The target was a DUF2948 domain-containing protein from Alphaproteobacteria.

Target sequence: MTTEEKIRLTASKDKDLKIISYLCQDAIFSKEEILFDKEKKLFIATFSRYCWEKEENNINKKNESHFRVVSGLQIKNVNSINYKNLNTKDLFLNLLAITNKKNKIFLHFSESIEIMLNYEKMSVLIEDIDVPWPTKLKPKHDI

Starting nanobody, numbered sequentially along the chain: DVQLVESGGGLVQPGGSLRLSCAASESLSNIPFMAWYRQGPGEQRELVAVISLLGITNYADSVKGRFTISRDNAKNMVYLLMSNLRPEDTAVYYCNRASWGPWGQGTQVTVSS

The predicted pose of the binder on its target:
Amino acid sequence: MTTEEKIRLTASKDKDLKIISYLCQDAIFSKEEILFDKEKKLFIATFSRYCWEKEENNINKKNESHFRVVSGLQIKNVNSINYKNLNTKDLFLNLLAITNKKNKIFLHFSESIEIMLNYEKMSVLIEDIDVPWPTKLKPKHDI
Amino acid sequence: DVQLVESGGGLVQPGGSLRLSCAASESLSNIPFMAWYRQGPGEQRELVAVISLLGITNYADSVKGRFTISRDNAKNMVYLLMSNLRPEDTAVYYCNRASWGPWGQGTQVTVSS
């Protein structure tokens, strides 16, 4: 396997964040794999994402090839976070978009669940942790 | 690039335990995700476990409950404690950062009855 098959992207500006947001559409987060450390101003999560960047033909296949991968998200310089509509029973969260408004990053999940991160200077990193695996299920959603 | 040296592998009977170590040439304090991978004979390299800078861990289903990943950022070390080893755990084990720098030599684990 080569590093060209793995994504590592950073964002310090809105346009970079939009690329990350696109790549993380329909990513599945586990609530237990999300952590914020206020003293370190560090937000970290791991998640499963659909590999939107890999929608290529396979040479001899009848169907489109679809892949998922385990990835990590790190957001630095975070002073505080707030949750919206998060039920204590929700174990998995389906990410729809990542947006920025001034000094607030928003993680928008399905069911109107939201994590808002107050930050000082944008520093967002995503990186793939595992090798992509094939899946027959392409994400479908109303967005 | 961070240089990584894996150690602690060996020959062990089924049900046995081993502790793998990964020594990094540079500080791990700013590396958000470190992981152990393994490659069995004729197989692709696969993720075994990942540990974040804040201690969040994730495990492959095949090793969940048997393996424990840990990191000691002060000592620039990552560990994999393997318990209740099975023949299918036989592989060369590698550590790396998630964004994959150069791979080390790995450490061979052989579980044989």

All structures and binding effects described here were computed rather than measured.

The first candidate carried I56S in CDR2 and outperformed the starting design in silico. Isoleucine had contacted target E33, I34, L35 and I44, whereas serine reached only E33 and L35, and the binder's L54 gained a contact with target F36. The smaller side chain may have let the loop settle more comfortably. This candidate became the template for further replacements.

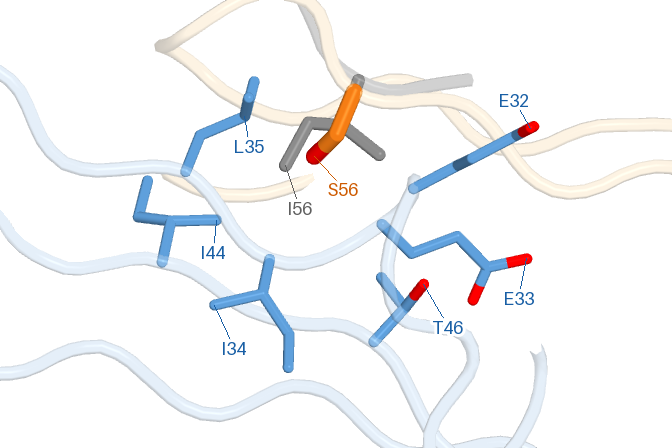
I56S beside target E33, I34, L35 and I44, with the old side chain in gray, the new one in orange and target residues in blue. Only one of the repeated predictions is pictured each time, with dashes for its possible hydrogen bonds; some don't hold up in repeat predictions, and the text doesn't count them.

With L53F, also in CDR2, predicted affinity fell sharply. Leucine had rested against target L42, but the phenylalanine variant could not be placed reliably on the target. A rigid ring was perhaps too bulky here, and the template was kept.

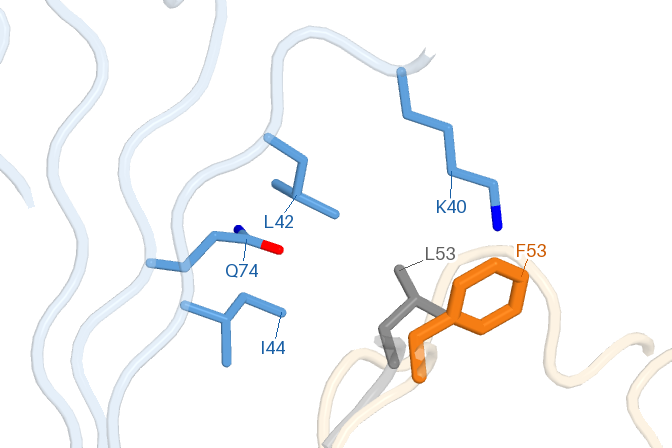
L53F laid onto the template's pose, near target K40, L42, I44 and Q74.

Three CDR2 replacements, S52T, L53S and N58K, together raised predicted affinity. T52 kept serine's contact with target I44, while S53 only grazed K40, L42 and I44. N58 had hydrogen-bonded to target E33; lysine formed a salt bridge with that carboxylate and also reached V70. In CDR3, S99 gained a hydrogen bond to target K6 and W100 met I7 and R8, although A98 lost E127. The charge pair was a plausible contributor, but its effect was not isolated. All three replacements entered the template.

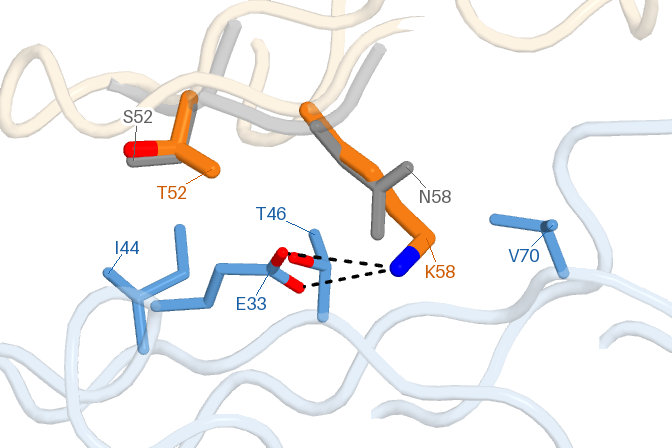
N58K and S52T with target E33, I44, T46 and V70.

A candidate combining F33I, S53D and A98T was expected to be a much weaker binder and was discarded. In the template, F33 of CDR1 lay against target I44, T46, G72, L73, E127 and I129, while A98 touched I129 and hydrogen-bonded to K6 through its backbone. No dependable complex emerged. Losing the ring, adding a charge at 53 or branching at 98 could each have been responsible.

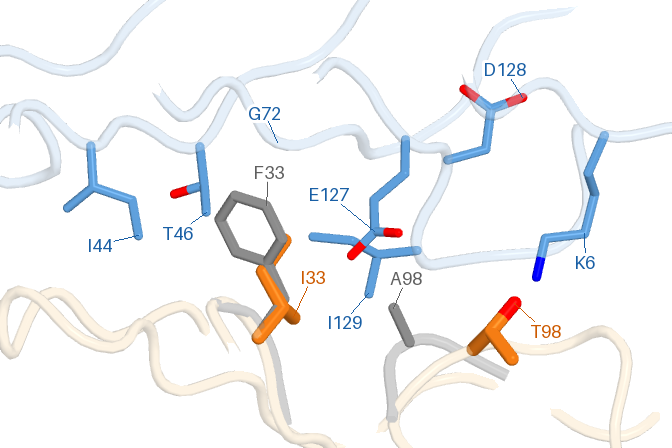
F33I and A98T laid onto the template's pose, near target K6, I44, T46, E127 and I129.

Pairing P32L in CDR1 with A98I in CDR3 also made predicted affinity far lower, leaving the template unchanged. Proline had contacted target Q74, and the variant's binding geometry was uncertain. Leucine may have loosened a loop that proline stiffened, or isoleucine may have crowded target I129.

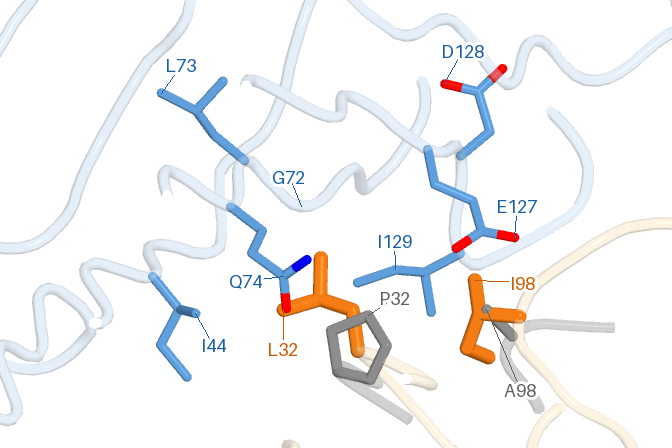
P32L and A98I with target Q74, E127 and I129.

The combination of L54W, R97E and A98M underperformed heavily in silico and was set aside. L54 had nestled among target L35, F36, D37, L42 and I44, and R97 had sat near the like-charged target R8. Glutamate might have relieved that repulsion, but any benefit was possibly outweighed by the larger side chains at 54 and 98. Without a trustworthy pose, the causes remained unresolved.

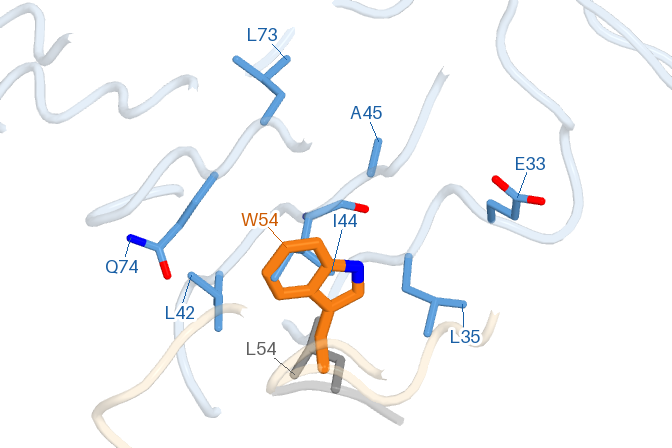
L54W laid onto the template's pose, near target L35, L42 and I44.

Predicted affinity rose with T57S in CDR2 and S99N in CDR3. Position 57 only brushed target E33 with either side chain, while N99 traded serine's hydrogen bond to K6 for contact with R8. Elsewhere, framework L47 gained a backbone hydrogen bond to target D130, K58 reached T46 and A98 regained E127. W100 lost I7 and R8, and R97 no longer lay close to R8. The gain may have come from this broader resettling, and both replacements were carried forward.

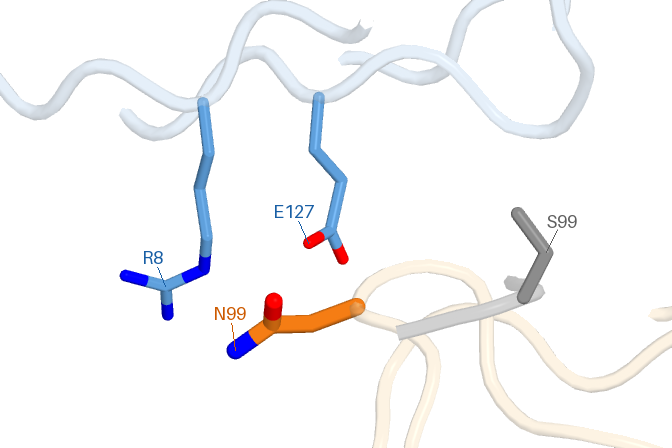
S99N near target R8 and E127, with the earlier binder laid onto the new pose.

The candidate bearing L54G, A98G and W100Y was expected to bind far more weakly and was not retained. The glycines removed side chains that had met the target around L35 and I129, and tyrosine shrank the ring that had lain against T3, K6 and V131. Lost nonpolar surface and looser loops might explain why no convincing complex was modelled.

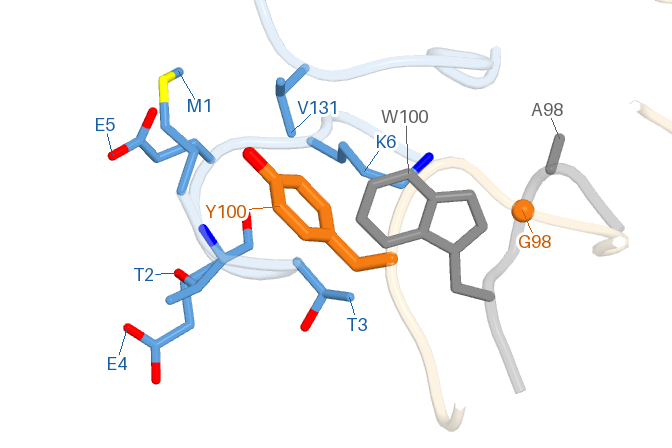
W100Y and A98G laid onto the template's pose, near target T3, K6 and V131.

S53N alone lowered predicted affinity, so serine stayed. Asparagine formed a hydrogen bond to target Q74 in place of serine's faint contacts with K40, L42 and I44. The new contact did not explain the decline, although an exposed hydrogen bond often gains little over one made with water.

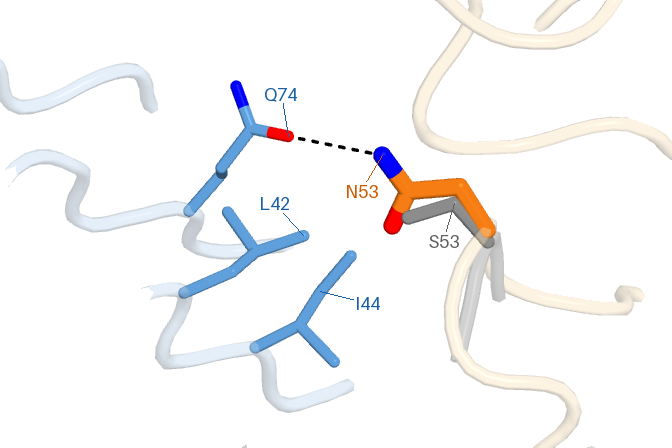
S53N with target L42, I44 and Q74.

For S56Y, predicted affinity was much lower than the template's. Tyrosine kept the contacts with target E33 and L35 and added a hydrogen bond to E32. However, the binder's L47 lost target V70 and its bond to D130, K58 lost T46, and R97 again approached R8. New CDR3 contacts with target K6 and R8 apparently did not compensate. The ring may have shifted the binder, consistent with the earlier gain from shrinking this position, and S56 was retained.

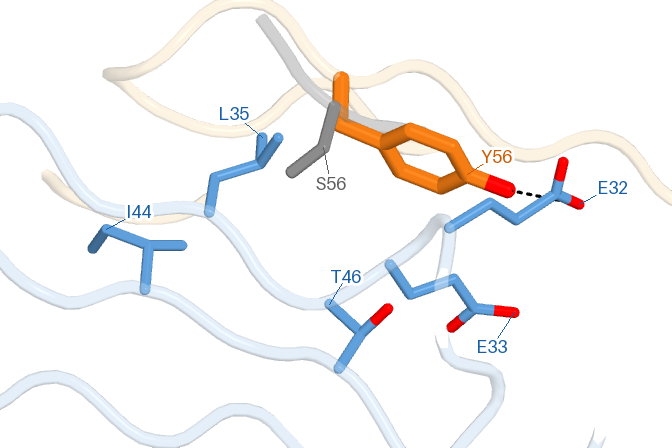
S56Y with target E32, E33, L35 and T46.

F33W together with S56M underperformed the template in silico and was dropped. Tryptophan kept most of phenylalanine's partners, lost target T46, reached Q74 and L125, and hydrogen-bonded to E127. Methionine added T46 to serine's contacts, while the binder's K58 lost T46 and N99 lost R8. Either enlargement could have disturbed the fit.

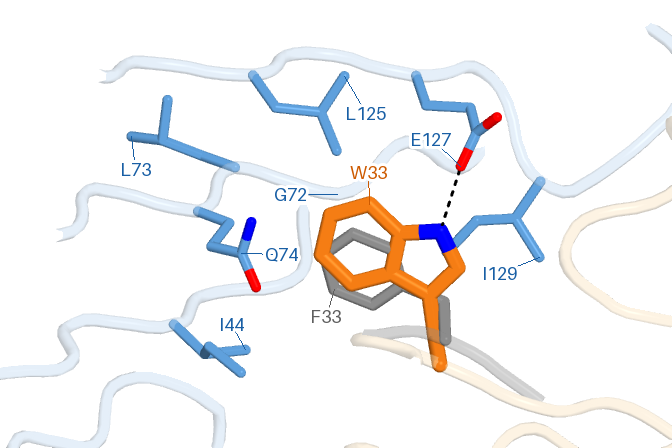
F33W with target I44, Q74, L125, E127 and I129.

On its own, F33M caused a steep fall in predicted affinity, and phenylalanine was kept. The variant had no well-defined pose. Although hydrophobic, flexible methionine probably could not reproduce the flat ring's fit over target G72, whose lack of a side chain leaves room among I44, T46 and I129.

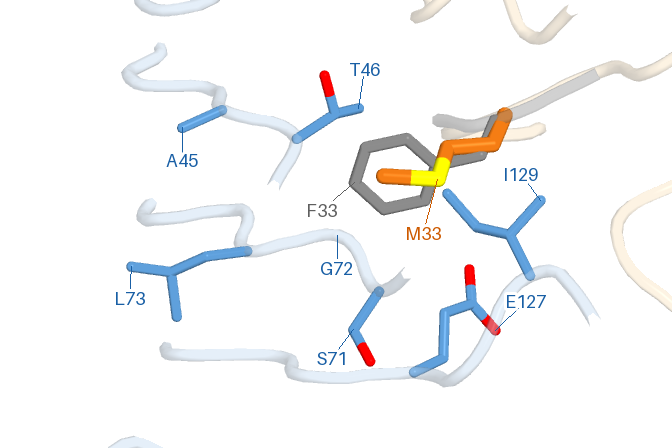
F33M laid onto the template's pose, near target T46, G72, E127 and I129.

F33N likewise gave a candidate expected to be a far weaker binder, and the template stood. Its placement was also unreliable. A short polar amide was presumably a poor substitute for the ring on this largely nonpolar patch of the target's strands.

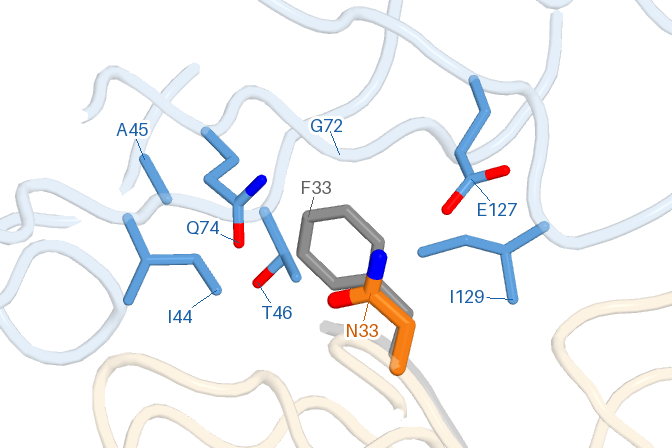
F33N laid onto the template's pose, near target I44, T46, G72 and I129.

Predicted affinity dropped markedly with N99R, which was not adopted. Arginine still contacted target R8, as asparagine had, but now set one positive charge beside another, and the binder's K58 lost target T46. Repulsion was the likely cause, since neutral serine and asparagine had both been accommodated.

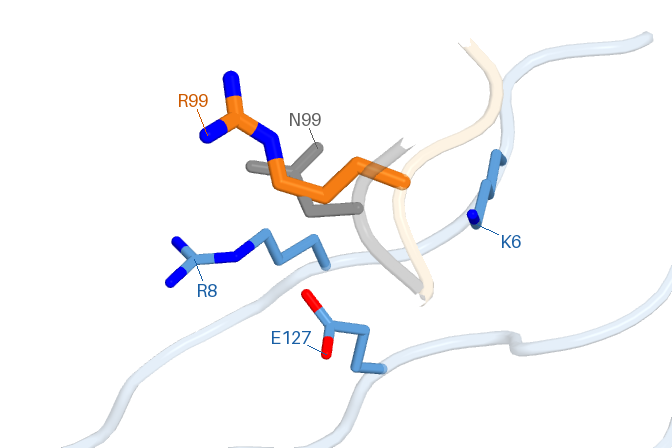
N99R with target K6, R8 and E127.

The CDR2 pair V50L and S56E fell far short of the template in silico and was rejected. Valine had touched target I129, and serine E33 and L35. The variant yielded no credible pose; leucine may have crowded I129, or glutamate may have been repelled by target E32 and E33.

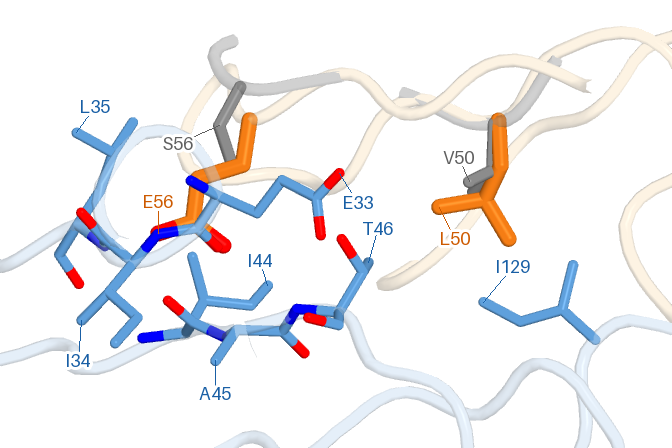
S56E and V50L laid onto the template's pose, near target E33, L35 and I129.

The best design overall carried S52T, L53S, I56S, T57S, N58K and S99N. Its interface was modelled with confidence, and its predicted affinity was far higher than that of the starting nanobody.

Final sequence: DVQLVESGGGLVQPGGSLRLSCAASESLSNIPFMAWYRQGPGEQRELVAVITSLGSSKYADSVKGRFTISRDNAKNMVYLLMSNLRPEDTAVYYCNRANWGPWGQGTQVTVSS

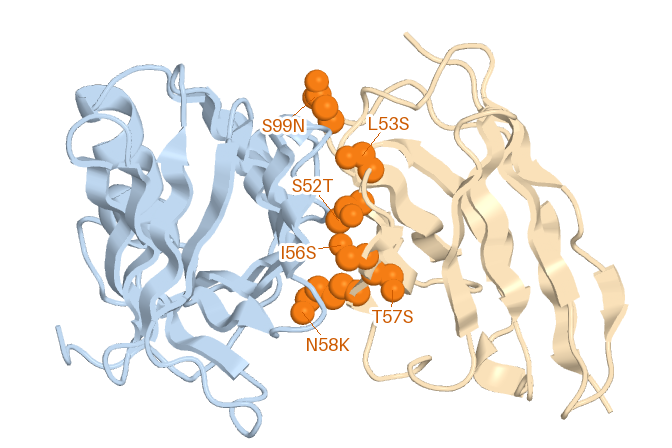
The final complex, with the target in pale blue, the binder in pale orange and side chains differing from the start as orange spheres.

For this target, the predictions favored a nonpolar center with compact side chains around it. Phenylalanine at binder position 33 covered target I44, T46, G72 and I129, and neither methionine nor asparagine could stand in for it. Target I129 also met the binder's L47, V50 and A98, and its backbone hydrogen-bonded to Y37. L54 covered the patch around target L35 and L42, while W100 lay against K6 and V131. Positions 32, 50, 54, 98 and 100 were altered only in combinations, all of which underperformed, so the case for their original residues was indirect.

At the edges, the predictions favored serine at 56, serine over asparagine at 53, and a neutral residue at 99 beside target R8. Lysine at 58, paired with target E33, belonged to a favorable combination. The predictions argued against phenylalanine at 53, tyrosine at 56 and added positive charge near R8, and an extra hydrogen bond did not by itself mean higher predicted affinity.